# Tuning a minibinder against a hemerythrin-like protein

The target, a hemerythrin-like domain-containing protein from an unclassified Phenylobacterium: MSKTSPTLCGSTDTDLRSRLGYIDLVRLILAYHQAHLRRLGAALALARAVEGREAEGFPSALADHLARMLAEMAAHQAREGHLMMPRVRLGGAPWPTLRQLQSEHASAEADIRRLTDLTGGYDAPAQACSDWRALYALCREYEREFREHVELEESIVFARFSGRPGLAA

The starting minibinder, 69 residues long: MTLKEMADEVVELGTEILKPIGDKMSELEKQNKYNDPEILAKAVGLAQAAQETMQTALDALDEIEKLGQ

Structure prediction before any mutation:
């Protein structure tokens, strides 16, 4: 499973991923993007269900926070798409666009810190129902995958396409 | 057109669709429109559909290339 390609799950092989051709990098980025939206969407649905049952001790701000994370992540991914265009690969993206995307990554990291605070480190209480436990598992998986995804983009993709002066044409 | 050229075209066309979607989603977020869960679901669904289409096409092109070896 983990050896069919550099995947969303498990540790990344930075040396292997740095050798991927452009289209394979795009395919990997798209896989992370879809996984993020699916996990946040599922987490939001579970959070609303648990909140609707008025479960004692459930964090009251969690569902709204997940909704904001989902919206922000989807918009970020759509804007990030231009980094995957062939003409950007050859000429590099403008610096203000890359700075904006990096700032959005930092904002998403802050959102994960708040998610951790709200959930007490994804530690459901002993009385938590199965939906509550599943919700926290999805959040934990999202954080791990997000960190892998940002590392891929900032250490490999952005560096490769950052618009080197001699390669801007 | 080569399979590699087709893959490049899939990426270019998909990201051309994604740009205005992302800009509009950011505008809706700043206007606090995502308090309406239907608006949120539809906006996220647009971004998902465009990316899923790209992913499916790129995966299929990769598979065709392997079968045609």
């Amino acid at each position: 499973m983990s050896k069919t390609s550099p995947t969303l799950c498990g540790s990344t092989d930075t040396d292997l991923r740095s050798r991927l051709g452009y289209i394979d990098l795009v395919r990997l980025i798209l896989a992370y993007h879809q996984a993020h939206l699916r996990r946040l969407g599922a987490a939001l649905a579970l959070a609303r269900a648990v909140e609707g049952r008025e479960a004692e001790g459930f964090p009251s701000a969690l569902a709204d926070h997940l909704a904001r994370m989902l919206a922000e992540m989807a918009a970020h991914q759509a804007r990030e798409g231009h980094l995957m265009m062939p003409r950007v690969r050859l000429g590099g993206a403008p610096w203000p666009t890359l700075r904006q995307l990096q700032s959005e990554h930092a904002s998403a990291e802050a959102d994960i810190r708040r998610l951790t605070d709200l959930t007490g480190g994804y530690d459901a209480p002993a009385q938590a129902c199965s939906d509550w436990r599943a919700l926290y598992a999805l959040c934990r998986e999202y954080e791990r995958e997000f960190r892998e995804h940002v590392e891929l983009e900032e250490s490999i993709v952005f560096a490769r396409f950052s618009g080197r002066p001699g390669l801007a044409a | 057109m080569t399979l590699k050229e087709m893959a490049d075209e899939v990426v270019e066309l998909g990201t051309e669709i994604l740009k205005p979607i992302g800009d509009k989603m950011s505008e809706l977020e700043k206007q606090n429109k995502y308090n309406d869960p239907e608006i949120l679901a539809k906006a996220v669904g647009l971004a998902q559909a465009a990316q899923e289409t790209m992913q499916t096409a790129l995966d299929a092109l990769d598979e065709i290339e392997k079968l045609g070896q």

The binder laid two helices across a mostly helical site. Its first helix followed the target from Ala74 past Gly81 to Met85, and its connecting loop touched target Ala71. The second helix ran from target Ala67 over Leu30 to Arg27.

All structures and outcomes here were computed rather than measured, with each mutation's effect inferred from a predicted complex. Each mutant was made from the best design so far, the incumbent, and its mutations were carried forward only if it fared better.

## 1. Tyr34Pro

Tyr34, in the binder's loop, rested against target Ala71. After Tyr34Pro, the predicted interface was far less stable.

Proline made no steady contact, and binder Met25 slid from target Ala74 to Ala71. Losing the ring and restricting the backbone may both have disturbed the seating of this end.

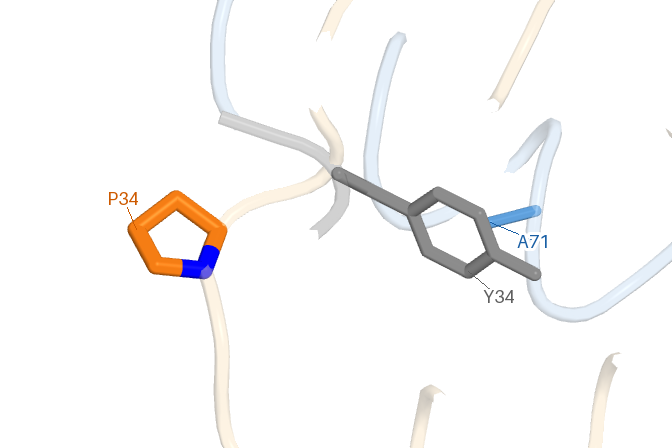
Tyr34Pro beside target Ala71, with the old side chain gray, the new one orange and the target blue. Throughout, dashed lines are the polar contacts of just the one model drawn; the text follows the consensus of the predictions, so the two can differ.

## 2. Leu18Val

Leu18, in the binder's first helix, covered target Ala78. Introducing Leu18Val was predicted to lower binding sharply.

The pose shifted: valine met target Gly81 and His82, while binder Thr15 left target Gly81 and Met85. Valine is shorter and less suited to helices than leucine, so it probably fitted this surface poorly.

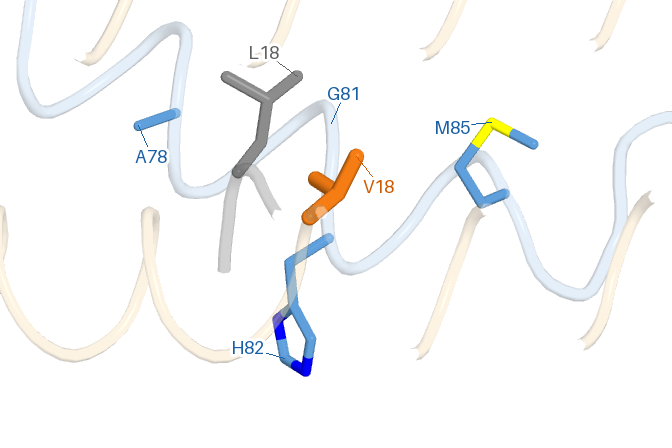
Leu18Val with target Ala78, Gly81, His82 and Met85.

## 3. Asp8Lys, Glu12Lys, Ser26Glu and Gln55Glu

Binder Asp8 only grazed the target, Glu12 formed a salt bridge with target Arg87, Ser26 hydrogen-bonded to target Arg79, and Gln55 lay against target Leu30. With all four mutated, predicted binding held about steady.

The new side chains made little contact, but the pose shifted and binder Val11 reached target Met85 and Arg89. New packing may have offset the lost polar bonds.

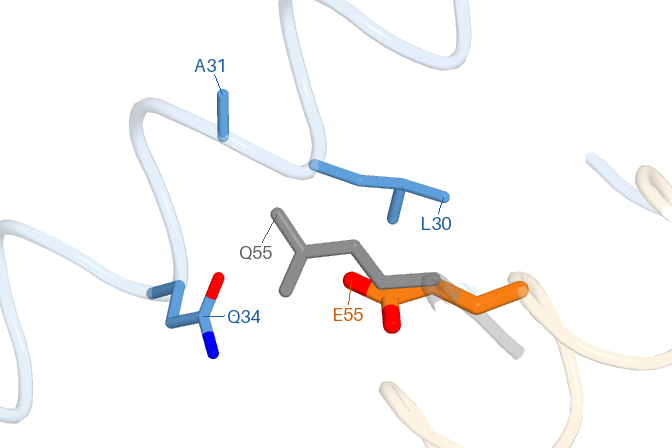
Gln55Glu with target Leu30, Ala31 and Gln34.

## 4. Ala43Pro, Gln48Glu, Gln51Arg and Gln55Tyr

In the binder's second helix, Ala43 had no steady partner and Gln48 touched target Leu37. Gln51 and Gln55 shared target Leu30, with Gln51 also hydrogen-bonding to target His33 and Gln77. The combined change seemed to hurt predicted binding badly.

The binder could no longer be placed reliably, leaving no contacts to interpret. Proline interrupts helical hydrogen bonding, which made Ala43Pro a likely suspect, though it was not tested alone.

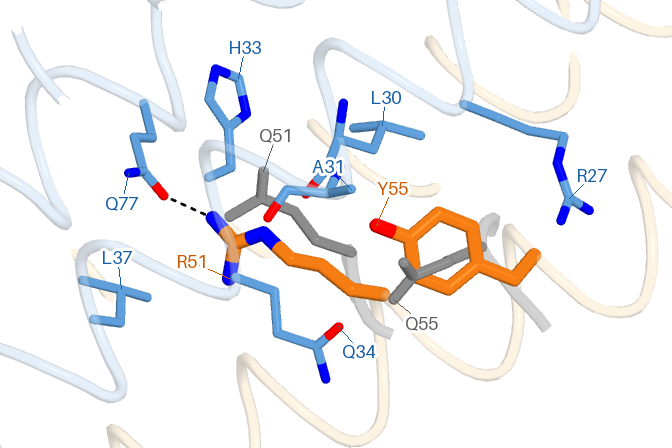
Gln51Arg and Gln55Tyr with target Leu30, His33, Gln34 and Gln77.

## 5. Lys4Asp, Gly14Ala, Gln51Arg and Gln55Tyr

Binder Lys4 and Gly14 had no steady contacts, while both glutamines lay on target Leu30. Together, these mutations appeared beneficial to predicted binding, and the mutant became the incumbent.

In a shifted pose, Asp4 formed a salt bridge with target Arg89 and Ala14 met target Met85. Arg51 and Tyr55 stayed on target Leu30, and Arg51 kept the hydrogen bond to target Gln77. The charge match and alanine's helix-favoring methyl group plausibly helped, but no single mutation could be credited.

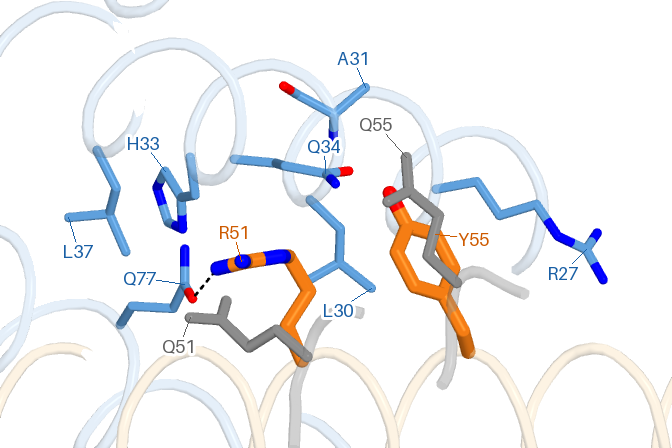
Gln51Arg and Gln55Tyr with target Leu30, His33, Gln34 and Gln77.

## 6. Ala47Thr

Binder Ala47 sat against target Ala74. The modelled interface after Ala47Thr was less stable.

Threonine added contact with target Leu37 and a hydrogen bond to the target's backbone at Ala74. However, binder Ala14 lost target Met85, and binder Leu18 lost target Gly81. Extra bulk beneath the second helix may have loosened the first.

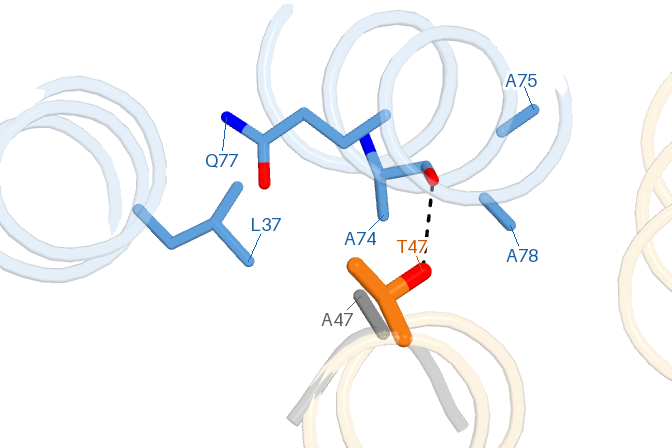
Ala47Thr with target Leu37, Ala74 and Gln77.

## 7. Arg51Leu

Binder Arg51 lay along target Leu30 and Gln34 and hydrogen-bonded to target Gln77. Introducing Arg51Leu was expected to leave binding essentially intact, so arginine stayed.

Leucine lost the hydrogen bond but kept both packing partners and added target His33. Nonpolar coverage apparently served as well here as a charged tip.

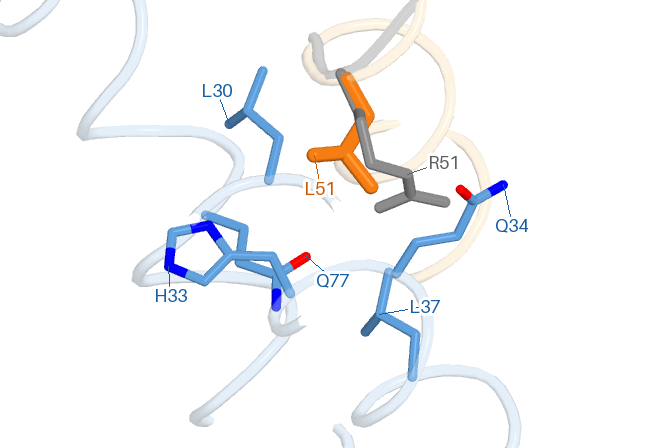
Arg51Leu with target Leu30, His33, Gln34 and Gln77.

## 8. Leu40Tyr

Binder Leu40 nestled among target Ala67, Leu70 and Ala71. With Leu40Tyr, predicted binding weakened.

The binder adopted a different pose, with tyrosine on target Ala74 and Ala75. The long, polar-tipped ring probably could not fit where leucine had.

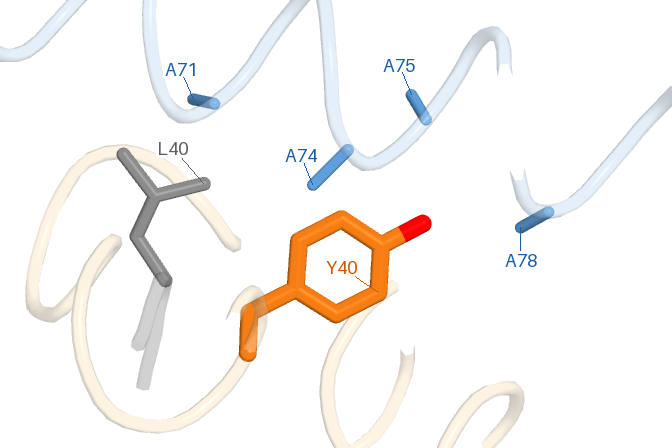
Leu40Tyr with target Ala71, Ala74 and Ala75, the old binder overlaid on the new pose.

## 9. Tyr55Glu

Binder Tyr55 leaned on target Leu30. The Tyr55Glu change seemed to do little to predicted binding.

Glutamate only brushed target Arg27 and Leu30, while binder Asp4 gained a backbone hydrogen bond to target Arg89. The aromatic contact was apparently dispensable.

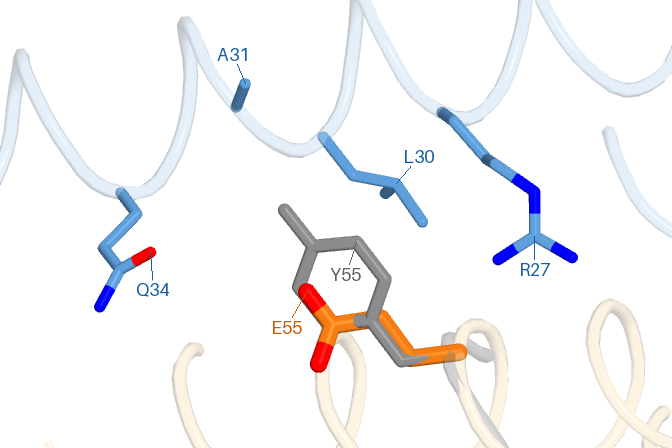
Tyr55Glu with target Arg27 and Leu30.

## 10. Ala7Val, Leu18Met, Ile21Asn and Asp62Gly

Binder Ala7 touched target Arg89, and Leu18 spanned target Gly81, His82 and Met85. Ile21 skimmed target Ala78, while Asp62 paired with target Arg27. The set appeared detrimental to predicted binding.

Met18 retained only target Gly81, Val7 made glancing contacts, and Asn21 and Gly62 held nothing steadily. Binder Asp4 switched from target Arg89 to Arg19. Thinner packing and the missing Asp62 salt bridge could each have contributed.

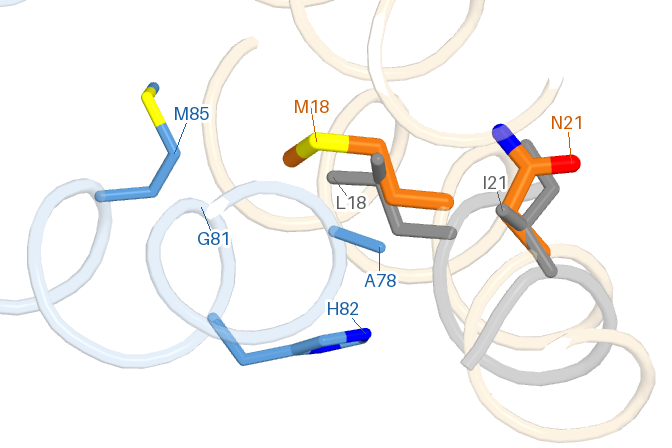
Leu18Met and Ile21Asn with target Ala78, Gly81, His82 and Met85.

## 11. Thr15Phe, Met25Ser, Glu29Val and Ala47Tyr

Binder Thr15 made only light contact, whereas Met25 covered target Ala74, Ala75 and Ala78. Glu29 paired with target Arg79, and Ala47 faced target Ala74. After these mutations, the computed interface was much less stable.

Phe15 reached target Pro86, and Tyr47 spread over target Leu37, Ala74, Gln77 and Ala78. Yet Ser25 kept only target Ala75, and Val29 could form no salt bridge. Those losses may have combined with crowding at binder position 47, echoing Ala47Thr.

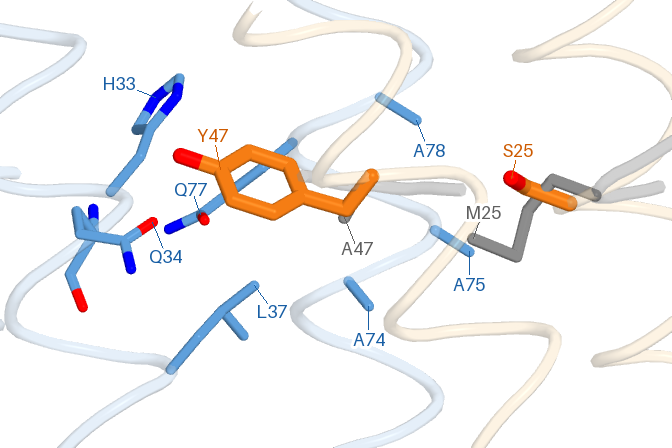
Ala47Tyr and Met25Ser with target Leu37, Ala74, Ala75 and Ala78.

## 12. Tyr34Leu, Tyr55Trp, Asp59Trp and Leu61Trp

Binder Tyr34 touched target Arg68 and Ala71, Tyr55 met target Leu30, Asp59 paired with target Arg27, and Leu61 lay on target Ile23. Introducing the four mutations was predicted to lower binding.

Trp55 added target Arg27 and Trp61 added target Pro86, but Trp59 gave up the salt bridge and Leu34 kept only target Ala71. Binder Ala7 and Val11 also left target Arg89. The large rings seemingly did not repay these losses.

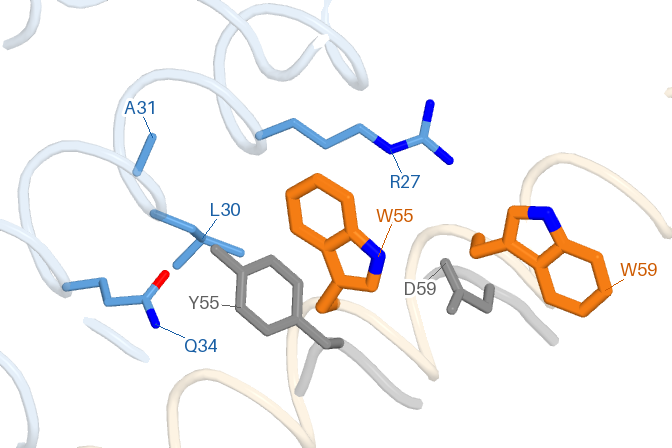
Tyr55Trp and Asp59Trp with target Arg27 and Leu30.

## 13. Ala14Glu, Lys19His, Met54Ser and Tyr55His

Binder Ala14, Lys19 and Tyr55 touched target Met85, His82 and Leu30, respectively. Met54 bridged target Leu30, Gly81, Met84 and Met85. The change seemed to hurt greatly in the prediction.

None of the replacements made more than glancing contact, the pose shifted, and binder Asp4 lost target Arg89. Shortening the central methionine and placing a charge beside target Met85 probably undermined the hydrophobic core, although neither was isolated.

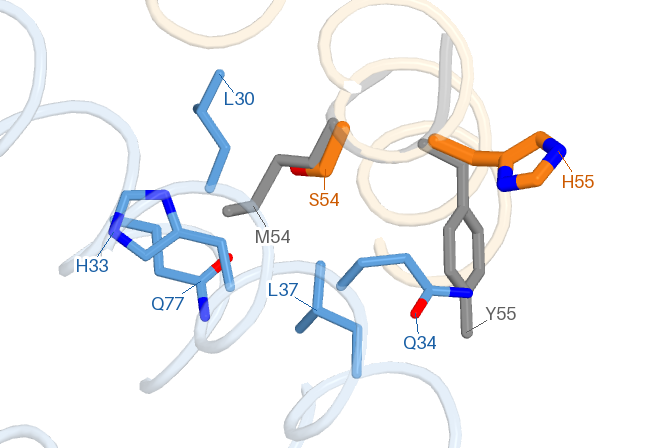
Met54Ser and Tyr55His with target Leu30, His33 and Gln34, the old binder overlaid on the new pose.

## 14. Gly22Val

Gly22, in the binder's first helix, scarcely reached target Ala78. Gly22Val appeared beneficial to modelled binding, and this mutant became the incumbent.

Valine settled against target Ala78, Arg79 and His82. Binder Ala50 also gained target Ala78, though Met25 lost it and Leu18 lost target Gly81. Valine likely filled space that glycine, lacking a side chain, had left empty.

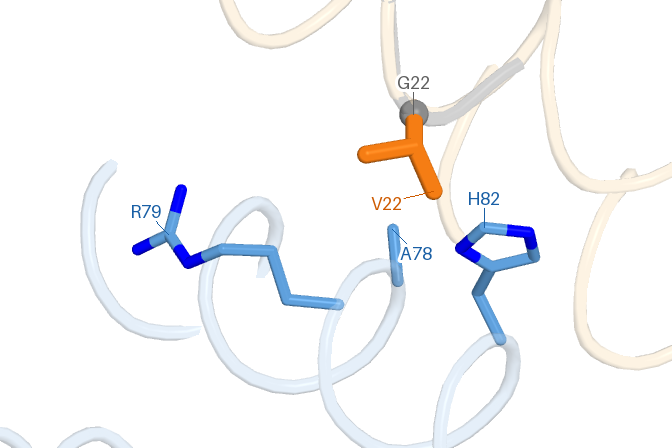
Gly22Val with target Ala78, Arg79 and His82.

## 15. Ala7Glu

Binder Ala7 rested on target Arg89. After Ala7Glu, the predicted interface was about as stable as before.

Glutamate kept that contact and added a salt bridge. Binder Asp4 and Asp8 already paired with the same arginine, so another acid may have been redundant.

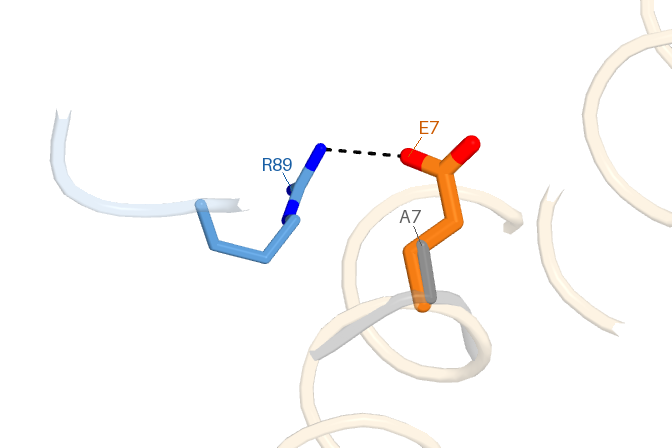
Ala7Glu with target Arg89.

## 16. Asp59Asn

Binder Asp59 formed a salt bridge with target Arg27. Introducing Asp59Asn was predicted to leave binding largely unchanged.

The neutral amide hydrogen-bonded to that arginine instead. This probably sufficed because binder Asp62 still supplied a negative charge.

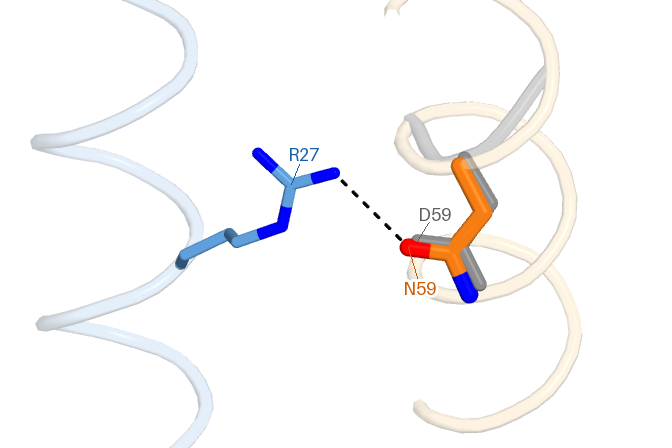
Asp59Asn with target Arg27.

## 17. Ala7Pro, Lys19Arg, Ala50Pro and Leu58Tyr

Binder Ala7, Lys19 and Ala50 touched target Arg89, His82 and Ala78, respectively. Leu58 sat among target Ile23, Val26, Arg27 and Val88. With these mutations, predicted binding weakened severely.

No reliable arrangement emerged, so contacts could not explain the result. A proline in each helix plausibly damaged the fold, and tyrosine may have overfilled the space around binder position 58.

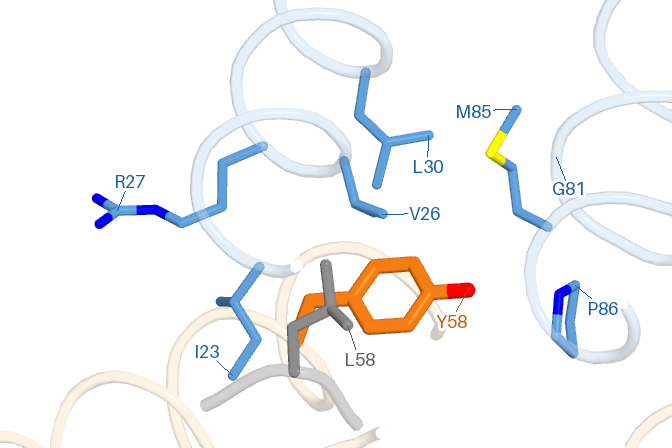
Leu58Tyr with target Ile23, Val26, Arg27 and Met85.

## The final design and its lessons

The best design was mutant 14, carrying Lys4Asp, Gly14Ala, Gly22Val, Gln51Arg and Gln55Tyr. Its interface was confidently modelled, and its predicted binding was far better than the starting design's.

Its sequence: MTLDEMADEVVELATEILKPIVDKMSELEKQNKYNDPEILAKAVGLAQAARETMYTALDALDEIEKLGQ

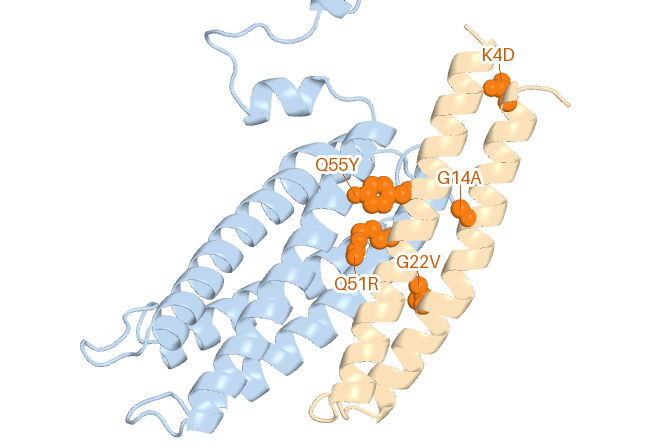
The final complex, with the target pale blue, the binder pale orange and side chains that differ from the start as orange spheres.

The predictions favored a closely fitted nonpolar face. Binder Ala14, Leu18 and Met54 gathered around target Met85, while Val22 and Met25 covered the target's alanine-rich helix. Leu40 and the loop's Tyr34 held the end near target Ala71, and Leu58 lay by target Ile23. Size had to suit the location: binder position 22 preferred valine to glycine, position 18 leucine to valine, and position 47 alanine to threonine.

At the edges, the favored design offered acids to arginines, with binder Asp4 and Asp8 facing target Arg89, and Asp59 and Asp62 facing target Arg27. A further acid at position 7 added no evident benefit, and position 59 accepted an amide. Binder positions 51 and 55 also tolerated quite different chemistry.

The predictions argued against proline in the loop at position 34 and extra bulk at positions 40 and 47. Less directly, the combined mutants warned against helical prolines, clusters of tryptophan, and trimming Met25 or Met54 to serine.